Q: My target is an SMP-30/Gluconolactonase/LRE-like region domain-containing protein from Pseudomonadota: MKVENVLNADNYLGETPVWSPSEQTLLWVNCEQPAELIRWHPASGKVDRWPMPKRIGGFVLAGNGKALVVLSDGVYDFDLTSAELTLRAASPLDPIIPLHECVTDRQGRLWVGGFDHNFFTDRGSSQAIYFRLDGDKLTPVIEGITVANGLAFSPDGRTIYAGDSPRRRVDQWDLDPADGSVSNRRPFVTFADDDPGHIDGATVDAEGGYWIAAVGAAEVRRYTPDGKLDRTIELPFSNPTKPAFGGPDMKTLYITSTRMAINVDHPGYGANGPLYACSPGETGVADTLYSES

My starting design is an 88-residue minibinder: MEWTEEFKEEVEELALKLYKYARDEIEELVEKDPTNEEAFELFDELIEIFREAMKEKGVPEEIAEMYEEYFIDTILFIYMVSVVAKDR

This is the structural model for those sequences.
Amino acid sequence: MKVENVLNADNYLGETPVWSPSEQTLLWVNCEQPAELIRWHPASGKVDRWPMPKRIGGFVLAGNGKALVVLSDGVYDFDLTSAELTLRAASPLDPIIPLHECVTDRQGRLWVGGFDHNFFTDRGSSQAIYFRLDGDKLTPVIEGITVANGLAFSPDGRTIYAGDSPRRRVDQWDLDPADGSVSNRRPFVTFADDDPGHIDGATVDAEGGYWIAAVGAAEVRRYTPDGKLDRTIELPFSNPTKPAFGGPDMKTLYITSTRMAINVDHPGYGANGPLYACSPGETGVADTLYSES
Amino acid sequence: MEWTEEFKEEVEELALKLYKYARDEIEELVEKDPTNEEAFELFDELIEIFREAMKEKGVPEEIAEMYEEYFIDTILFIYMVSVVAKDR
Repeated sequence: MKVENVLNADNYLGETPVWSPSEQTLLWVNCEQPAELIRWHPASGKVDRWPMPKRIGGFVLAGNGKALVVLSDGVYDFDLTSAELTLRAASPLDPIIPLHECVTDRQGRLWVGGFDHNFFTDRGSSQAIYFRLDGDKLTPVIEGITVANGLAFSPDGRTIYAGDSPRRRVDQWDLDPADGSVSNRRPFVTFADDDPGHIDGATVDAEGGYWIAAVGAAEVRRYTPDGKLDRTIELPFSNPTKPAFGGPDMKTLYITSTRMAINVDHPGYGANGPLYACSPGETGVADTLYSES
Repeated sequence: MEWTEEFKEEVEELALKLYKYARDEIEELVEKDPTNEEAFELFDELIEIFREAMKEKGVPEEIAEMYEEYFIDTILFIYMVSVVAKDR
């Protein structure tokens, strides 16, 4: 299987790739330097860019030319046509704990995790939270997080996966589709101490396979619903940040990357920054549009 | 200096050396179980070393600021990884 550079996006920290089946486009963010939302049209090669006023951790599509974007201080409604940005929900956290990763569940609820920068002044700090957006309010759901990553939802919407990068693990919970409540926390995946990879972004395929970027290891890894590693895709670049399925048949795996100086001794370090793609054989599940419940 | 492709390659090589230097200094410090203040003192020292190196190399200010932000991200990442590894 060939993993190819499909766009020299020159991103510093590429994240949150999302395929739009209706437009046949891939969107993603460069979190900073500069902070941008980016849309690529594979058929024409056209690229659209929307500068963001603050660090952008992620976004989700809401349909009809609308999105929600997650900036460091809150969740904003964003109109892709007018570029109008309107605050919907301010983060309740201290600014030293910016909002970061986000994904919709299968019922269209937005989930957002934070990144606790207090770790760097108070060793072991874990004050970040995975929130669920309820109307115009961020409801805390999973607490005790340092760096939110690995967030994804099973195809049937009954399992939430949520990780914490410094703890090198992703846990899973039962998720009630009716109200978004979670229960029954248990381990799912752990990266071994001698593993050069670090937990980053994740997605799922239609069979319930959990795909996660192992940043620094030049790998995207697939786990079965019962947490067994059953596939590894080796990459020509060392620092993948998140995989996402897309393409006309949902069989293309797009992979964003970061130029952060993670594992600089890896021979693939110089190849980070671009958007990459491969065709692993599995079929993805389109991200659910944000929907006010 | 003029921002040519050759000069960019030289600057990136310098940055890589400084990343590796910072990694070694941070890992050594973490082994000694530093206070938060001791860690911050090292971070400030490393950032100043990076700034002086970019200035001595003649890197345009706007570009040097960009590389400095990358460097700060790098030292924070190295610190986090090193602390988690030691605490296990």

What does the site look like?

A: It is mostly target loops, including T121 to R123 and R259 to D265, with F119, F120 and P166 on helices and H198 on a strand. The binder meets it chiefly through the third of its three helices. All structures and binding changes here are computed, not measured.

Q: The start is my first parent. L16, in helix 1, touches target V264, and V81, in helix 3, touches target H198. Does a variant with L16W and V81Q bind better or worse?

A: Far worse, by prediction, with no reliable placement on the target. Tryptophan may be too bulky or glutamine too polar, but the pair doesn't separate those effects.

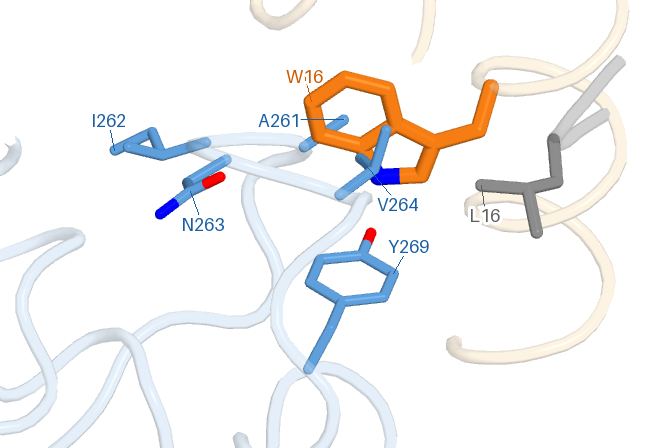
L16W is overlaid on the parent's pose near target A261 to V264 and Y269, with the old side chain gray, the new one orange and target residues blue. Each close-up shows one of several predicted models, with close polar atoms joined by dashes; a bond that most other predictions lack is treated as absent in the text.

Q: In helix 2, F40 rests on target T121 and F43 grazes target F120. Which way do F40W and F43D together push binding?

A: Sharply downward in the model, which finds no convincing pose. A carboxylate beside the target's phenyl ring could be costly, as could the larger tryptophan.

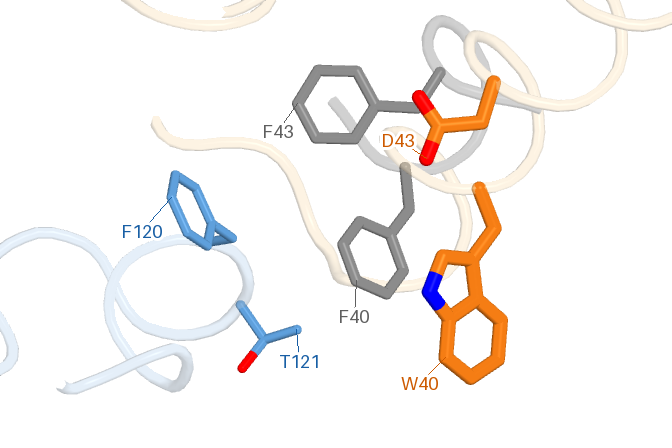
F40W and F43D are overlaid on the parent's pose beside target F120 and T121.

Q: F77, in helix 3, lies against target H198 and I262. Does the F77L variant bind less or more avidly?

A: Much less avidly, the prediction says, and its placement is uncertain. Leucine is still hydrophobic, so the ring's reach or flat face probably matters.

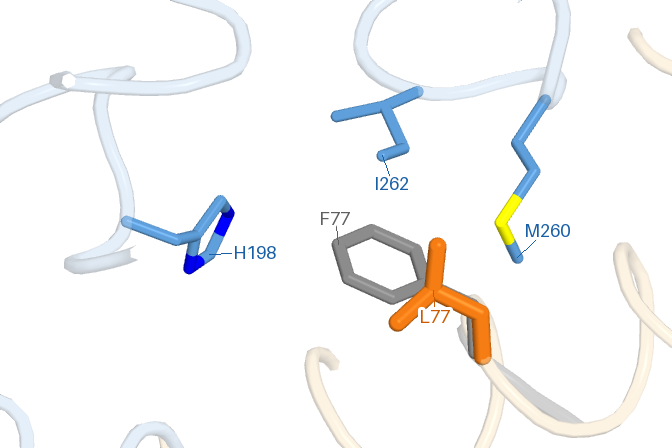
F77L is shown with target H198, M260 and I262.

Q: Also in helix 3, L76 touches target F120, while K86 has no consistent partner. Do L76K and K86Y diminish binding?

A: No, predicted binding is enhanced, and this variant becomes the parent. K76 still meets F120, presumably through its hydrocarbon stem. Y86 brushes target R123, and binder N36 gains a hydrogen bond to that arginine's backbone. Neither mutation can be credited alone.

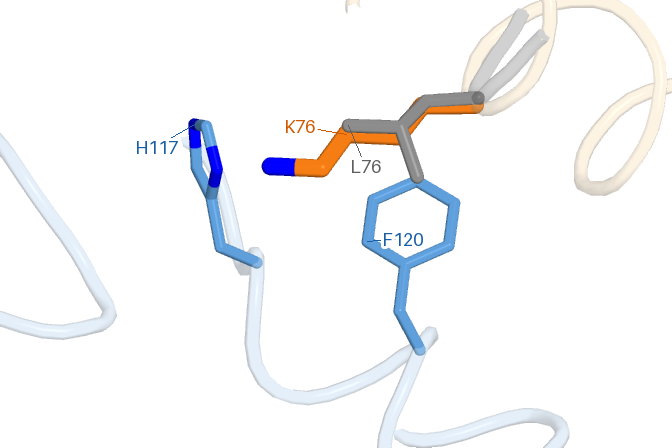
L76K is shown with target H117 and F120.

Q: Given that light touch on target R123, is Y86H better or worse?

A: Worse; predicted binding drops steeply. H86 still brushes R123, while binder M80 loses contact with target T146. Tyrosine seems to matter here, though the local contacts don't explain why.

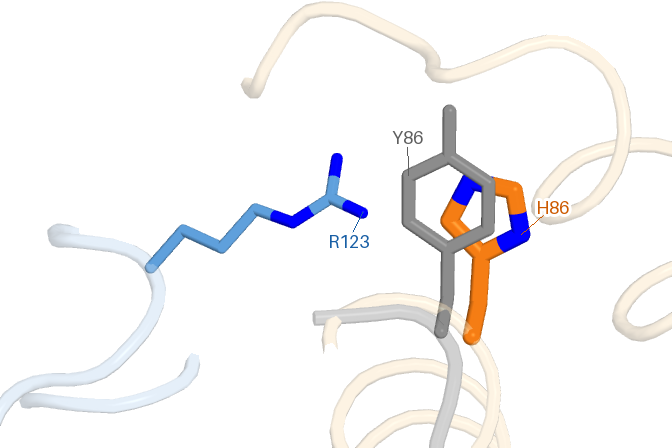
Y86H is shown beside target R123.

Q: Back to V81, against target H198. Where does V81M alone send binding?

A: Far downward in the prediction, leaving no trustworthy pose. Methionine, like the earlier glutamine, is longer than valine, which suggests that space here is tight.

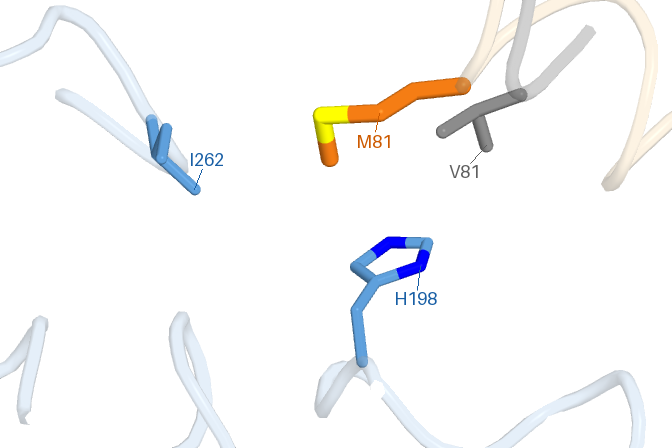
V81M is shown with target H198 and I262.

Q: K20, in helix 1, touches target V264 and forms a salt bridge with D265. M80, in helix 3, nestles among target F115, F119, F120, T146, V147 and P166. Is binding less or more avid with K20H and M80Y?

A: Far less avid, as modelled, with no dependable arrangement. A rigid tyrosine may not fit where methionine bends, and histidine probably gives up the salt bridge. Either could be responsible.

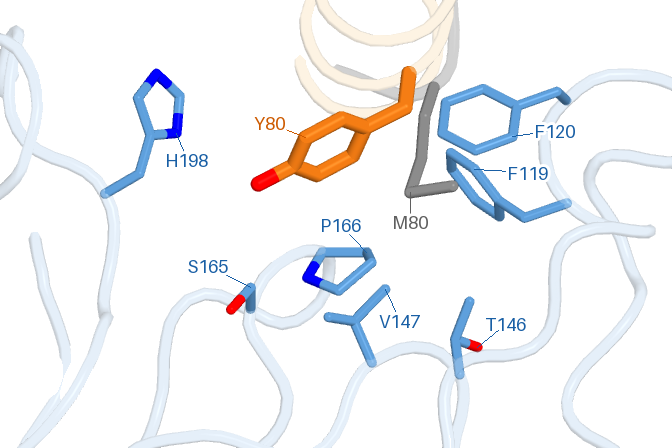
M80Y is shown among target F119, F120, T146, V147 and P166.

Q: In this parent, helix 2's F40 no longer holds a steady contact. Does F40L diminish binding?

A: No, it enhances predicted binding and is carried forward. L40 settles against target T121. The smaller side chain may fit there more easily, which would be consistent with the loss in the variant containing F40W.

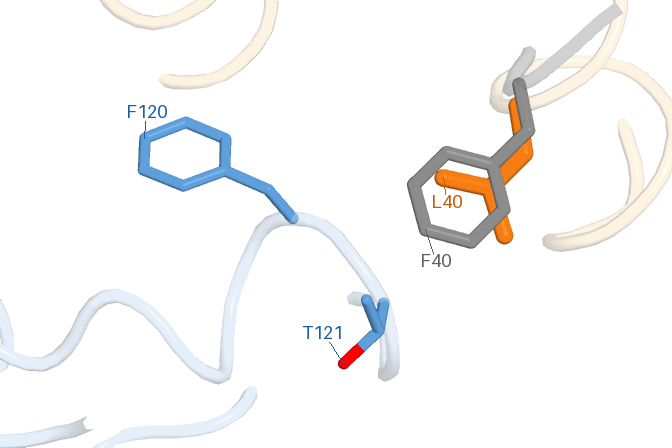
F40L is shown with target F120 and T121.

Q: Y79, in helix 3, now leans on target F119. Is Y79L better or worse?

A: Much worse in the model, which cannot place the binder with confidence. The target's aromatic patch may need a broad ring against it.

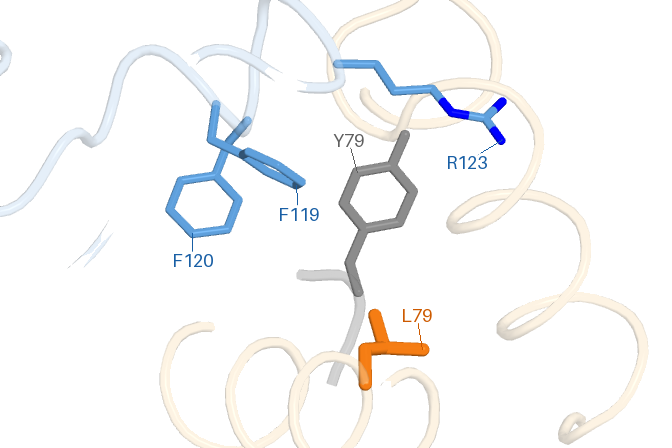
Y79L is overlaid on the parent's pose near target F119, F120 and R123.

Q: V84, late in helix 3, touches target P166. In which direction does V84F push binding?

A: Upward, by prediction, making this the new parent. F84 keeps P166 and also reaches target F119 and R167. The ring probably covers surface that valine is too short to reach.

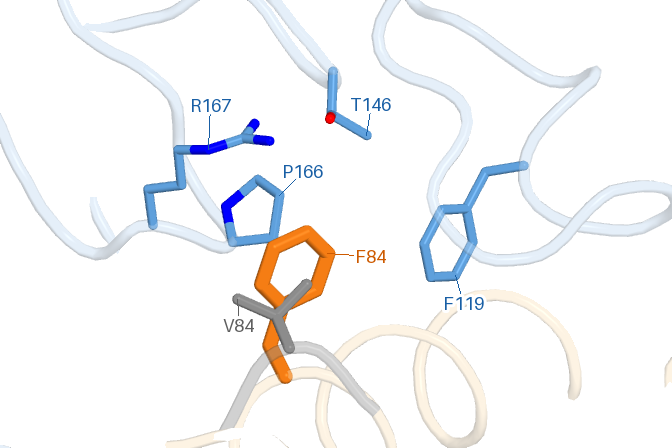
V84F is shown with target F119, T146, P166 and R167.

Q: K20 still meets target V264 and D265. N36, in helix 2, hydrogen-bonds to the backbone of target T121 and R123 and touches T121 and D122. With K20Q and N36Y, does the variant bind less or more avidly?

A: It is predicted to bind far less avidly. Q20 keeps V264 but trades the D265 salt bridge for a hydrogen bond. Y36 touches T121 without the backbone bonds. Binder P34 loses its bond to target R123, and M80 loses target F120 and T146, although binder F43 gains F120. Weaker polar anchoring is a plausible cause, but each mutation's share is unknown.

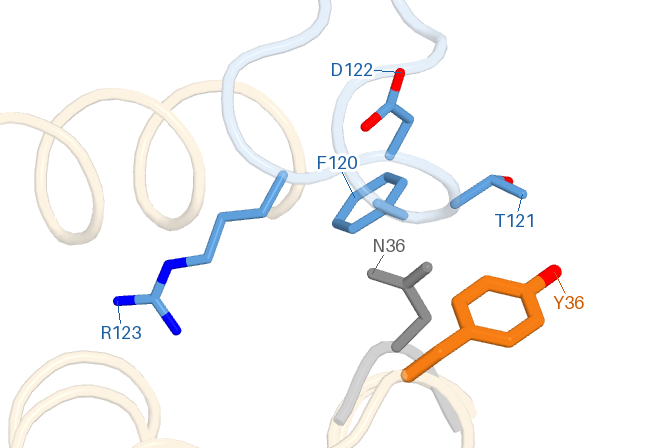
N36Y is shown with target F120 to R123.

Q: E69, in helix 3, hydrogen-bonds to target Q33. Is binding diminished by E69D?

A: No, computed binding is about the same, so the parent stays. The shorter aspartate only grazes Q33, suggesting that the bond contributes little.

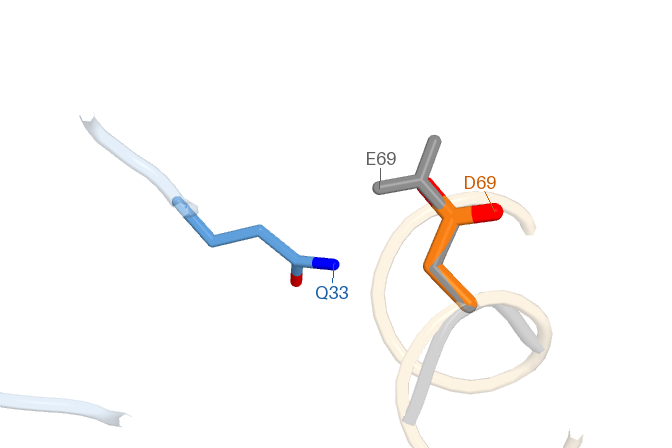
E69D is shown beside target Q33.

Q: L16, in helix 1, now contacts target V264 and Y269. Is L16A better or worse?

A: Worse, with a large predicted drop. A16 keeps V264 but loses Y269. Binder Y19 picks up V264, and M80 loses target T146. Alanine probably underfills a space that leucine suits and tryptophan may overfill.

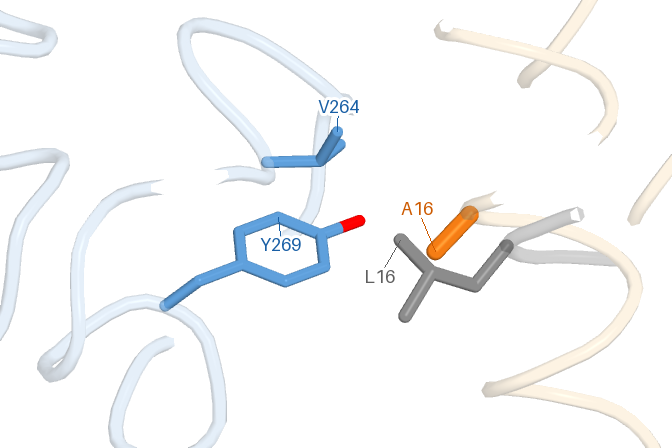
L16A is shown with target V264 and Y269.

Q: V83, in helix 3, sits against target F119 and R123. Which way does V83A move binding?

A: Hardly anywhere in the prediction, and valine stays. Alanine reaches both residues, so the extra methyl groups seem dispensable.

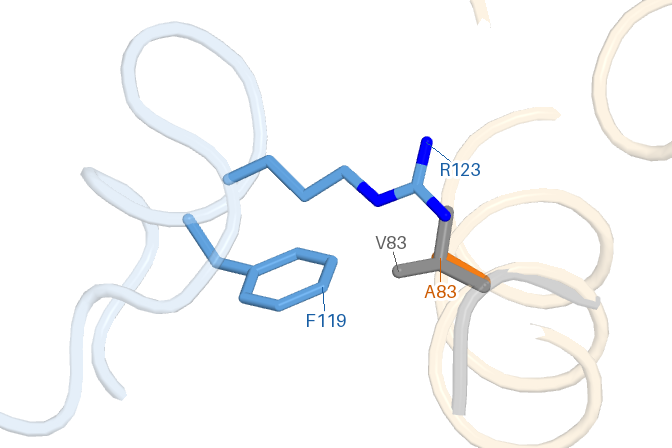
V83A is shown with target F119 and R123.

Q: Loop residue P34 hydrogen-bonds through its backbone to target R123, and E69 bonds to target Q33. Do P34W and E69Y make binding less or more avid?

A: About equally avid, as modelled, so neither is kept. W34 retains the backbone bond and lies against R123. Y69 touches target E32 and Q33, hydrogen-bonding to E32. However, R123 loses its salt bridges with binder D33 and D87 and its contact with V83. The gains and losses may cancel.

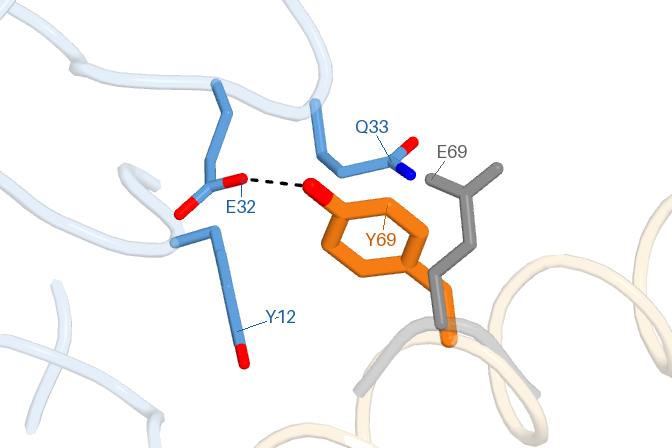
E69Y is shown with target Y12, E32 and Q33.

Q: Y70, in helix 3, rests against target Y12 and Q33. Does Y70F diminish binding?

A: No, predicted binding is essentially unchanged, and the parent stands. F70 keeps both contacts, so the ring apparently does the work without the hydroxyl.

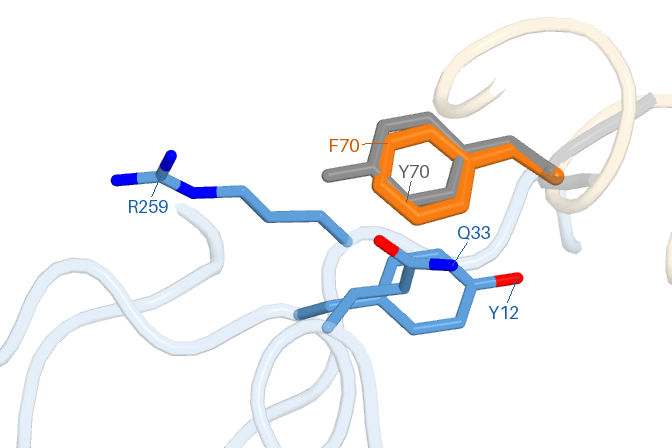
Y70F is shown with target Y12, Q33 and R259.

Q: Which design comes out best?

A: The one carrying F40L, L76K, V84F and K86Y, with a confidently modelled interface and far better predicted binding than the start: MEWTEEFKEEVEELALKLYKYARDEIEELVEKDPTNEEALELFDELIEIFREAMKEKGVPEEIAEMYEEYFIDTIKFIYMVSVFAYDR

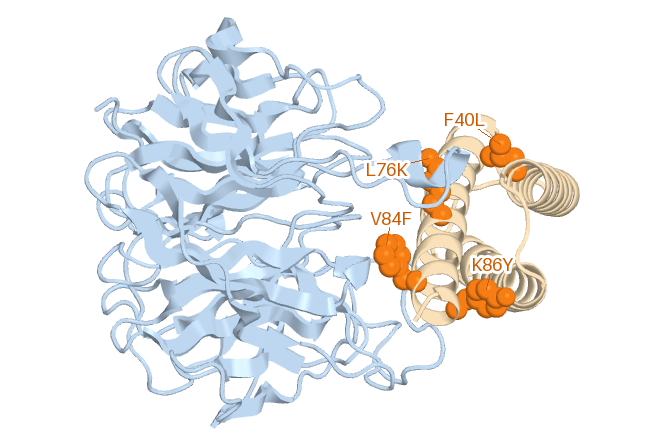
The final complex shows the target in pale blue, the binder in pale orange and the side chains that differ from the start as orange spheres.

Q: So what does this target want from a binder?

A: The predictions favor a closely fitted, largely hydrophobic face on helix 3. That means rings at 77 and 79, compact valine at 81 against target H198, and phenylalanine at 84 across target F119, P166 and R167. Flexible M80 sits at the center, though its only replacement comes paired with another mutation. Around that core, they favor leucine at 16 and 40, and lysine at 76 together with tyrosine at 86.

They also favor keeping K20 and N36, judged as a pair, for the salt bridge to target D265 and the bonds to the target backbone. Binder positions 34, 69, 70 and 83 tolerate the mutations tried. The changes to avoid are shrinking 16, lengthening 81, swapping the rings at 77 or 79 for leucine, and putting histidine at 86.